# A nanobody against a PqqD family protein, mutation by mutation

The starting design is a nanobody (VHH) modelled against an HPr-rel-A system PqqD family protein from Sphingomonadales.

Starting nanobody: DVQLVESGGGLVQPGGSLRLSCAASESIFRYTSMAWYRQGPGEQRELVAVISFYGRTTYADSVKGRFTISRDNAKNMVYLLMSNLRPEDTAVYYCNRRNKDPWGQGTQVTVSS

Target: MIQKYRAAPKDDLIWHDLDSMTLIFHRPSGITHMLADPVPAIIEVMEDAPLSAAEIASRLTASFDVEAGADSENIVLARMEELLALGLVSRVSG

Here is the predicted structure of the unmutated complex.
């Protein structure tokens, strides 16, 4: 069983880009999160789909004509713990 | 290594349009938001527009409705389409990965009255 994740619903997030960081307001919790790249990009590529870390990495690399690999998947896995702790992403198959 | 090259600036009449381009190395462009800044004579560099990795855009109030930022991730390009230009838009325009070294030389936009 491959672990899948889902981002908070798109309509629940309000985005505001600052000079060096992105603010995301999560409407249900009332919490504003201040996030650095690549974390906002991970949330963006997930949209409303339940995805594995490999599938997320694939979406991150698709527009650059490079294959997803261990490096990009490791970036996703490392940031997923942060996103889970913040409540911006949840586990699906568990 | 060479990181950012802005182009497309020039002299234009008020009400005119210009399209700026920015070529960035893949290492700058990867997984990040990109932005346009501008700096007028004697002014601090100010944020003009941001485009996220997946295309979400944010604009300074002074340019909202007149400027459009876009990006082409396959080509590592960022664009700024400027419409209905005003004399106060006169500045050197820079693209950047949100206020981080390195910076390009910029491209001059002059809107003459």
């Amino acid at each position: 069983m491959i672990q899948k994740y889902r981002a908070a619903p798109k309509d629940d997030l309000i985005w505001h880009d600052l000079d060096s960081m992105t603010l995301i307001f999560h409407r249900p919790s009332g919490i504003t999160h201040m996030l650095a790249d690549p974390v906002p990009a991970i949330i963006e590529v997930m949209e409303d789909a339940p995805l594995s870390a490999a599938e997320i990495a694939s979406r991150l690399t698709a527009s650059f004509d490079v294959e997803a690999g261990a490096d990009s998947e490791n970036i996703v896995l490392a940031r997923m713990e942060e996103l889970l702790a913040l409540g911006l992403v949840s586990r699906v198959s568990g | 290594d060479v990181q950012l090259v802005e182009s497309g600036g020039g002299l234009v009449q008020p009400g005119g349009s210009l399209r700026l381009s920015c070529a960035a190395s893949e290492s700058i462009f990867r997984y990040t938001s990109m932005a346009w800044y501008r700096q007028g004579p004697g002014e601090q560099r100010e944020l003009v527009a941001v485009i996220s990795f997946y295309g979400r855009t944010t604009y300074a109030d002074s340019v909202k409705g007149r400027f459009t930022i876009s990006r082409d991730n396959a080509k590592n390009m960022v664009y700024l389409l400027m419409s209905n230009l005003r004399p106060e838009d006169t500045a050197v325009y820079y693209c950047n990965r949100r206020n981080k070294d390195p910076w390009g030389q910029g491209t001059q936009v002059t809107v003459s009255s």

All structures and binding effects described here are computed by a model, and none is measured at the bench. Residues are numbered sequentially along each chain, without an antibody numbering scheme.

The nanobody spans an acidic patch and a hydrophobic, largely helical surface. In CDR3, its R98 forms salt bridges with target D17 and D37, and hydrogen bonds with target T22 and the backbone of L18 and M21. In CDR2, R56 pairs with target D17 and E44, while F53 rests among target A41, V45, L60 and F64. CDR1 runs from target D37 toward F64.

Each step mutates the incumbent, the best design so far, and is judged against it.

## The acidic patch and its neighboring helices

Step 1. What happens when the binder takes Y54→F, R56→N and R98→H together?

Prediction: The variant falls far behind the starting design. The model cannot place it with confidence, so its contacts are unknown. Asparagine and histidine lack arginine's reach and dependable positive charge, which plausibly matters beside target D17, D37 and E44. No single mutation can be blamed.

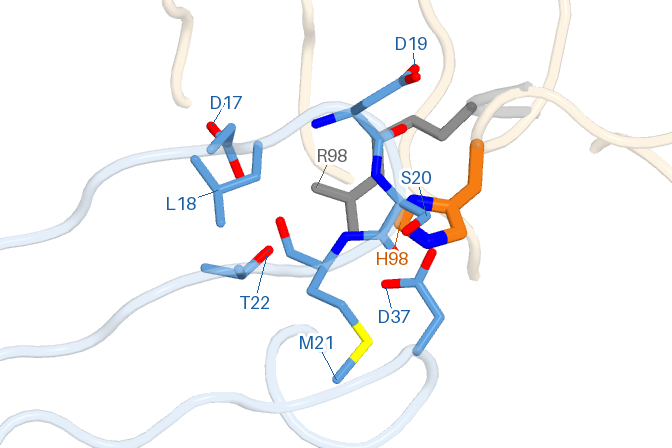
R98→H near target D17, T22 and D37, with the variant laid onto the earlier pose; in close-ups, old side chains are gray, new ones orange and target residues blue. Dashes in these pictures mark polar contacts in a single prediction; the discussion ignores those that don't recur across predictions.

Step 2. How do V50→F and T58→S in CDR2 compare?

Prediction: The variant is about level with the incumbent, which stays. Binder F50 lies against target D17 as valine does, while S58 lacks threonine's hydrogen bond to that aspartate. Position 50 seems to have room for a ring, and the bond appears dispensable, although opposing effects could cancel.

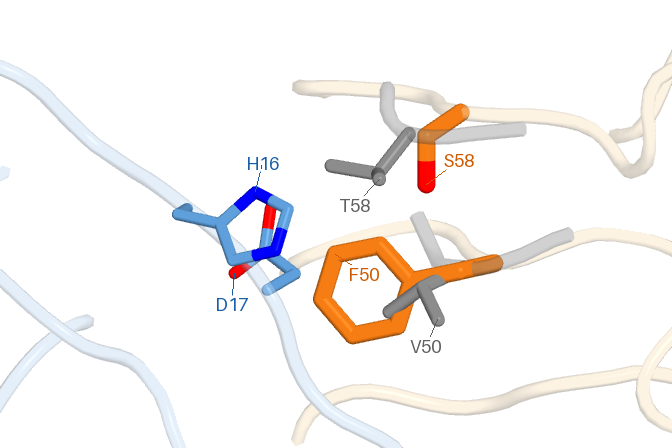
V50→F and T58→S beside target H16 and D17.

Step 3. What about F53→V with R56→K, which keep a hydrophobic side chain and a positive one?

Prediction: The nanobody is far less likely to bind, by the model. No reliable pose emerges. Valine probably cannot fill the ring's space among target A41, V45, L60 and F64, and lysine may not span target D17 and E44 as arginine's broad guanidinium group does. Either could account for the loss.

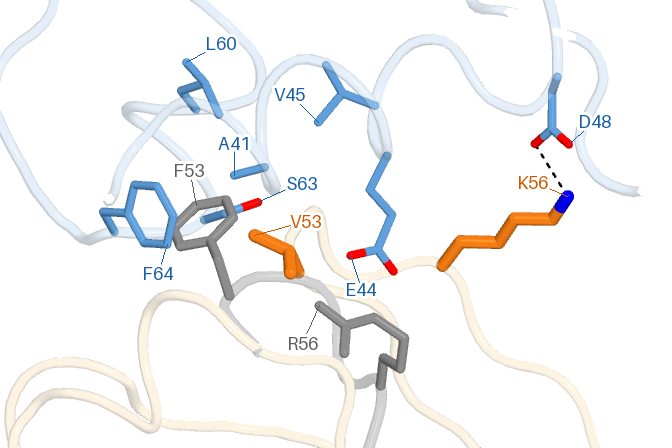
F53→V and R56→K with target A41, E44, V45, L60 and F64.

Step 4. Where do R30→W, S33→K and V50→K leave the design?

Prediction: It scores far below the incumbent. Its placement becomes uncertain. In the incumbent, binder R30 only grazes target F64 and V66, S33 makes a backbone hydrogen bond to target D37, and V50 touches target D17. Lysines complement those acids in charge but may be too long for the space, and the tryptophan's part is unresolved.

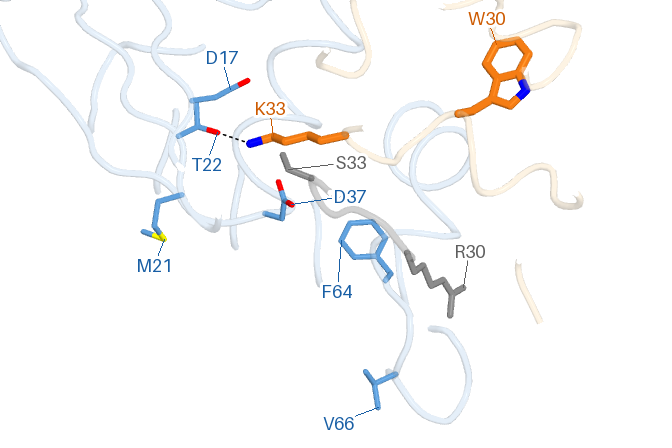
S33→K and R30→W with target D17, D37, F64 and V66.

Step 5. What follows from S33→Y and R98→V?

Prediction: Modelled affinity decreases sharply. The model finds no convincing arrangement for the pair. Valine cannot reproduce the salt bridges and side-chain hydrogen bonds of binder R98, and tyrosine may crowd target D37 where serine fits.

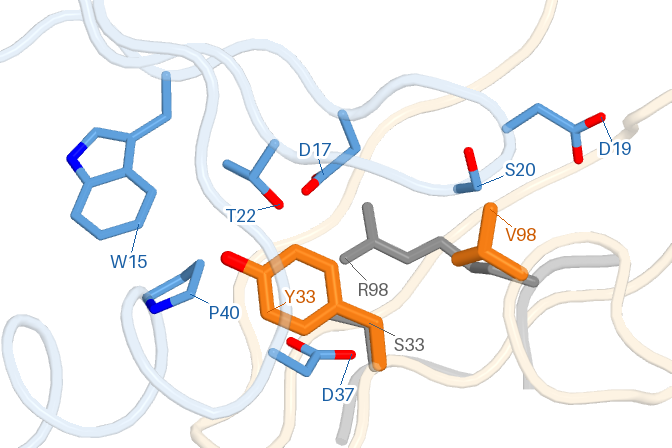
R98→V and S33→Y near target D17, T22 and D37, with the variant overlaid on the earlier pose.

Step 6. How does CDR2 respond to V50→S and G55→A?

Prediction: The variant comes out behind. Its pose is too uncertain to read. Serine offers less surface to target D17 than valine does. Binder G55 hardly meets target E44, so any cost of alanine there might come from restricting the loop's backbone.

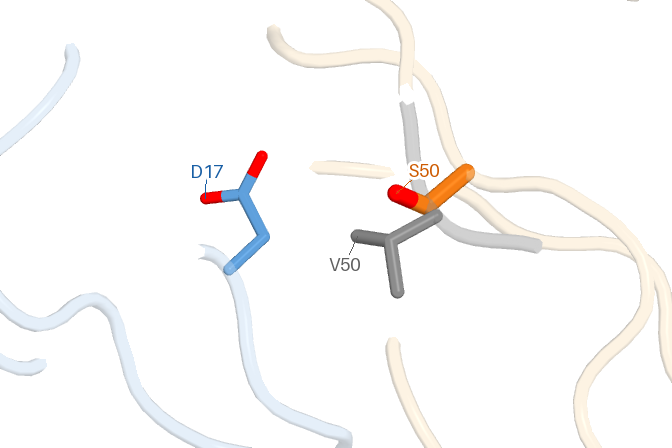
V50→S next to target D17.

Step 7. What do S33→T and Y54→A do?

Prediction: Computed affinity increases, and both mutations enter the incumbent. Binder T33 keeps the backbone hydrogen bond to target D37 and adds a side-chain bond. A54 gives up tyrosine's contact with target V45 but stays against E44, now with a backbone hydrogen bond. These gains may outweigh the bonds lost between binder T32 and target D37 and between binder T58 and target D17.

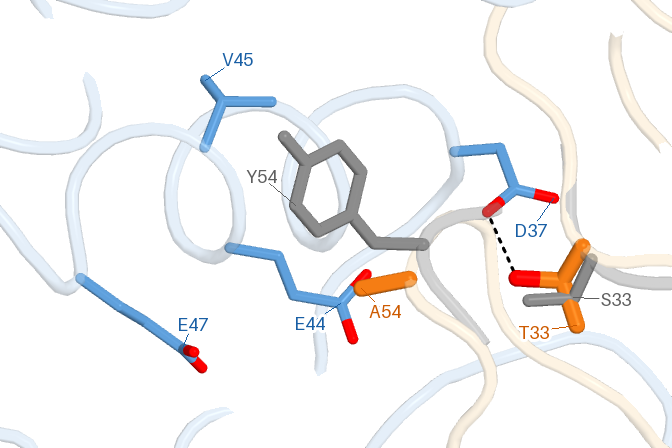
Y54→A and S33→T with target D37, E44 and V45.

## CDR1 and the surface from D37 to V66

Step 8. What is the effect of E26→Y and T32→N in CDR1?

Prediction: This design scores above the incumbent and replaces it. Binder Y26 lies against both target F64 and V66, where glutamate meets only V66. N32 settles against target D37, which threonine merely brushes, and binder Y37 gains a hydrogen bond to the backbone of target D19. An aromatic ring plausibly suits the hydrophobic loop, though either mutation may contribute.

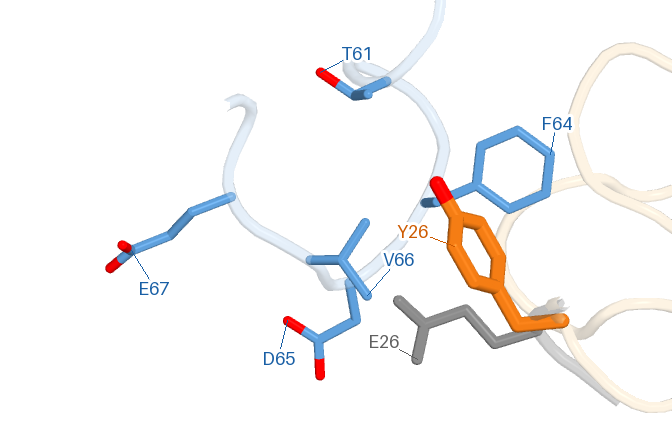
E26→Y beside target F64, D65 and V66.

Step 9. How does the pair R30→I and N99→G fare?

Prediction: Expected affinity is essentially unchanged, and neither mutation is kept. Binder R30 by now forms a salt bridge with target D71, which isoleucine trades for contact with target T61 and F64. Glycine gives up the hydrogen bond from binder N99 to target D19. New hydrophobic contact may offset the polar losses.

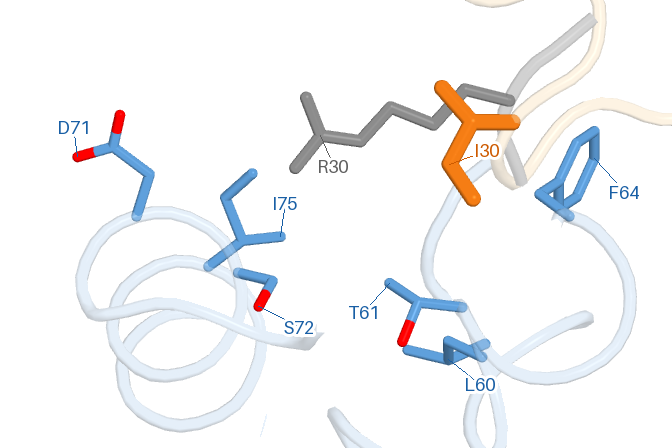
R30→I among target T61, F64 and D71.

Step 10. What comes of F29→L, V50→F and K100→L, one in each CDR?

Prediction: The variant comes out ahead, and all three mutations carry forward. Binder L29 keeps the contact with target F64, and F50 reaches target L18 as well as D17. Position 100 has no stable contact before or after. Some hydrogen bonds disappear, including the side-chain bond from binder T33 to target D37. The broader contact of F50 may help, but the same mutation brings no net gain in step 2, so it cannot take the credit alone.

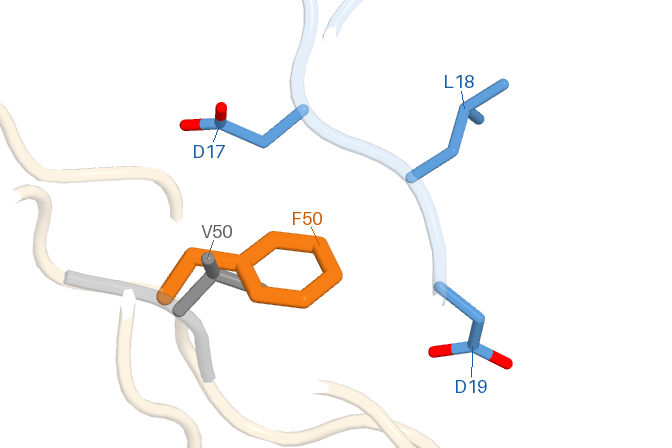
V50→F alongside target D17, L18 and D19.

Step 11. What if CDR1 takes R30→A, Y31→F and N32→S?

Prediction: The result scores far below the incumbent. Alanine loses the salt bridge to target D71, and serine scarcely reaches target D37. Binder F31 keeps tyrosine's contact with target P38 and adds L60, but binder Y26 leaves target V66 and binder L29 leaves target F64. The loop's fit seems to loosen beyond the mutated positions.

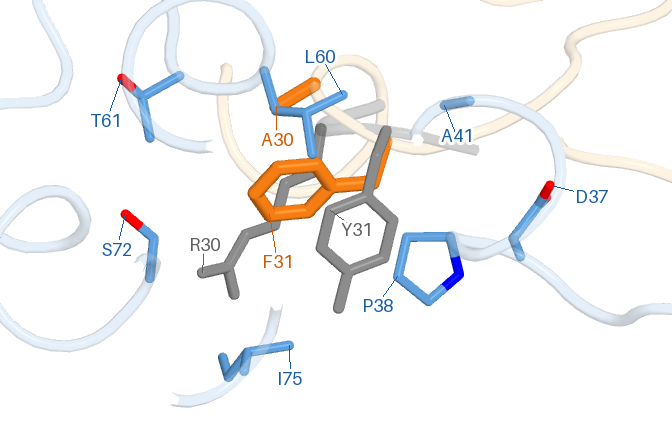
Y31→F and R30→A near target D37, P38 and L60.

Step 12. And if Y31→F is paired with N32→P?

Prediction: Binding becomes much less likely, by the model. The pose shifts: binder P32 sits against target D37, P38 and A41, while F31 leaves P38 and only skims D37. Binder Y26 and L29 lose their contacts with the target's F64 loop. Proline's constrained backbone may reshape CDR1, gaining local contact at the expense of the rest.

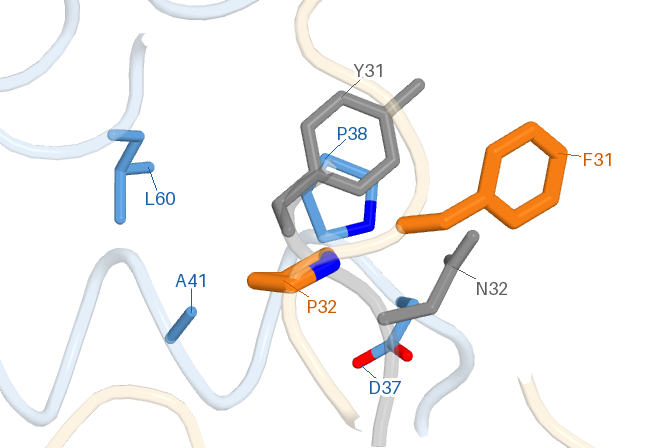
Y31→F and N32→P with target D37, P38, A41 and L60.

Step 13. What happens when the reversions Y26→E and F50→V accompany R30→A?

Prediction: Modelled affinity decreases greatly. Binder E26 still touches target F64 and V66, but V50 no longer reaches target L18. A30 exchanges the salt bridge to target D71 for contact with F64, and binder N73 loses its hydrogen bond to target S63. Since step 9 tolerates losing that salt bridge, its absence is unlikely to be the whole explanation.

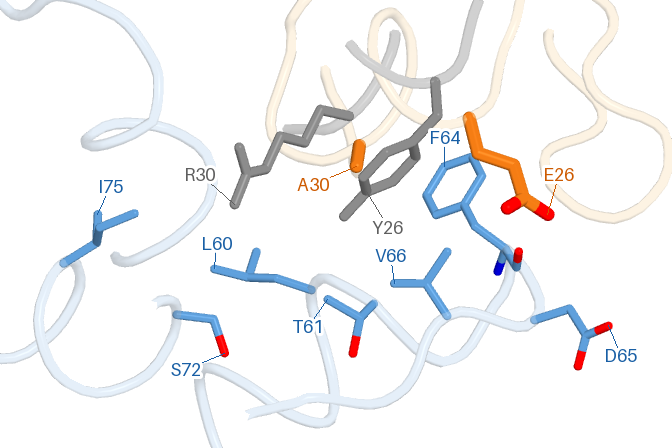
Y26→E and R30→A near target T61, F64 and V66.

Step 14. Where does Y26→E land when combined with Y31→F?

Prediction: It comes out behind the incumbent. Binder E26 retains target F64 but loses V66, while F31 touches target L60 as well as P38. The unchanged binder R30 loses its salt bridge to target D71. Every variant containing F31 so far trails, which hints that the tyrosine hydroxyl matters, but none isolates it and the contacts show no bond for it.

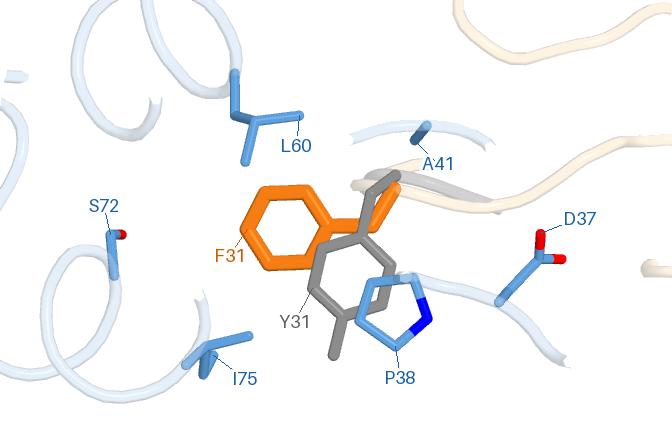
Y31→F among target P38, A41, L60 and I75.

## The central contacts and their CDR1 flank

Step 15. How does the model treat L29→F with F50→K?

Prediction: The variant finishes far behind. It has no dependable pose. Phenylalanine at binder position 29 is compatible with target F64 in earlier incumbents, so suspicion falls on K50. As in step 4, a flexible, charged side chain may fit poorly here despite the nearby target D17.

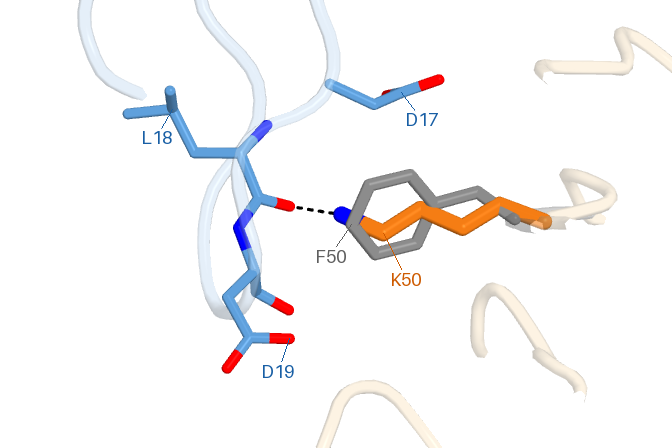
F50→K beside target D17, L18 and D19.

Step 16. What do F50→I and S52→P bring to CDR2?

Prediction: Expected affinity decreases steeply. Binder I50 preserves contact with target D17 and L18, whereas P52 loses serine's hydrogen bond to target E44 and only brushes D17. Proline, which removes the hydroxyl and constrains the backbone, is the likelier cause, though the two mutations are not separated.

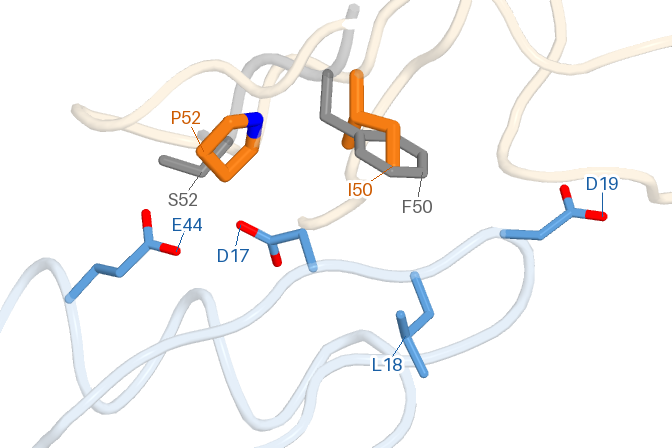
F50→I and S52→P with target D17, L18 and E44.

Step 17. How do Y26→W and T33→N measure up?

Prediction: The design is far less likely to bind, by the model. It cannot be positioned reliably. Tryptophan may be too bulky for tyrosine's place against target F64 and V66, or asparagine may disturb the backbone hydrogen bond to target D37. There are no trustworthy contacts to decide between them.

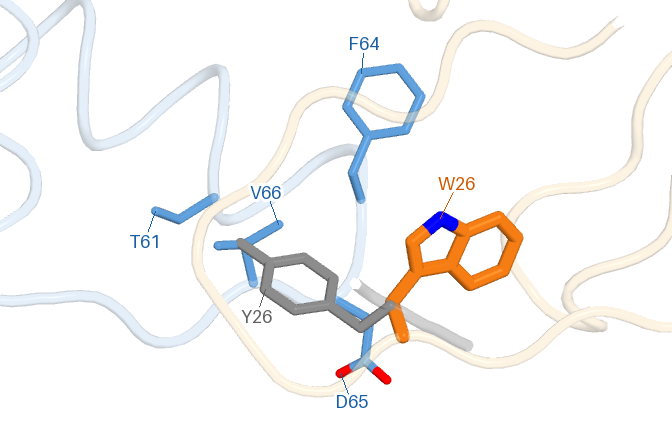
Y26→W near target T61, F64 and V66.

Step 18. What results from F53→M and R98→N?

Prediction: The variant scores far below the incumbent. The model leaves its orientation in doubt. Methionine replaces a rigid ring against target A41, V45 and L60 with a flexible chain, and asparagine cannot form salt bridges with target D17 and D37. Both changes plausibly weaken central contacts.

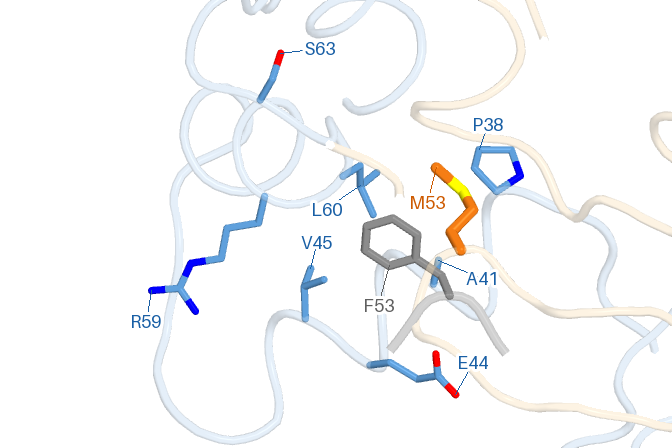
F53→M among target A41, V45 and L60.

## The whole interface

The best design is the incumbent from step 10, carrying E26→Y, F29→L, T32→N, S33→T, V50→F, Y54→A and K100→L. It comes out far ahead of the start in the prediction, and its interface is modelled with confidence.

Final nanobody: DVQLVESGGGLVQPGGSLRLSCAASYSILRYNTMAWYRQGPGEQRELVAFISFAGRTTYADSVKGRFTISRDNAKNMVYLLMSNLRPEDTAVYYCNRRNLDPWGQGTQVTVSS

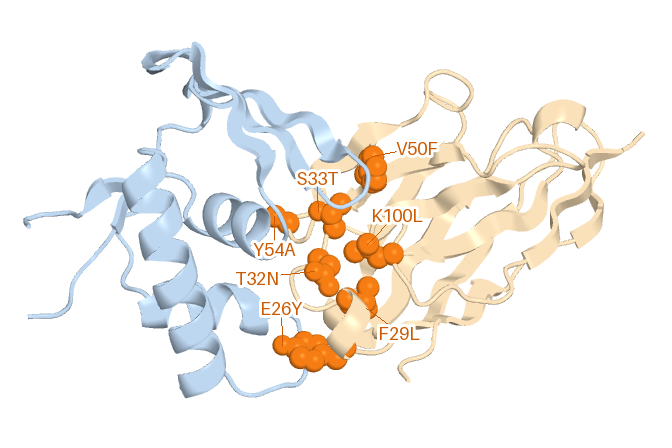
The final complex, with the target pale blue, the binder pale orange and side chains that differ from the start as orange spheres.

What does this target want from a binder? Mutations always arrive in groups here, so preferences at single positions are inferences. At the acidic patch, the predictions favor arginine at binder position 98, bridging target D17 and D37, and at 56, bridging target D17 and E44. Every variant replacing either falls far behind. Binder Y37 and N99 meet target D19, while framework N73 and A74 hydrogen-bond to target S63.

In CDR2, the predictions favor phenylalanine at 53 against the target's hydrophobic helices, with serine at 52 and a small residue at 54 bonding to target E44. Position 50 suits a hydrophobic side chain, phenylalanine in the best design. In CDR1, they favor Y26 and L29 against the target's F64 loop, Y31 against target P38, and the compact, polar N32 and T33 at target D37. Binder position 30 accommodates arginine or isoleucine, whereas both alanine variants fare poorly.

The predictions argue against lysine or serine at binder position 50, anything larger than threonine at 33, and proline at 32 or 52. They also urge caution with seemingly conservative swaps such as Y26→W, Y31→F and R56→K. Even on this acidic surface, positive charge appears useful only where the side chain's length and shape fit.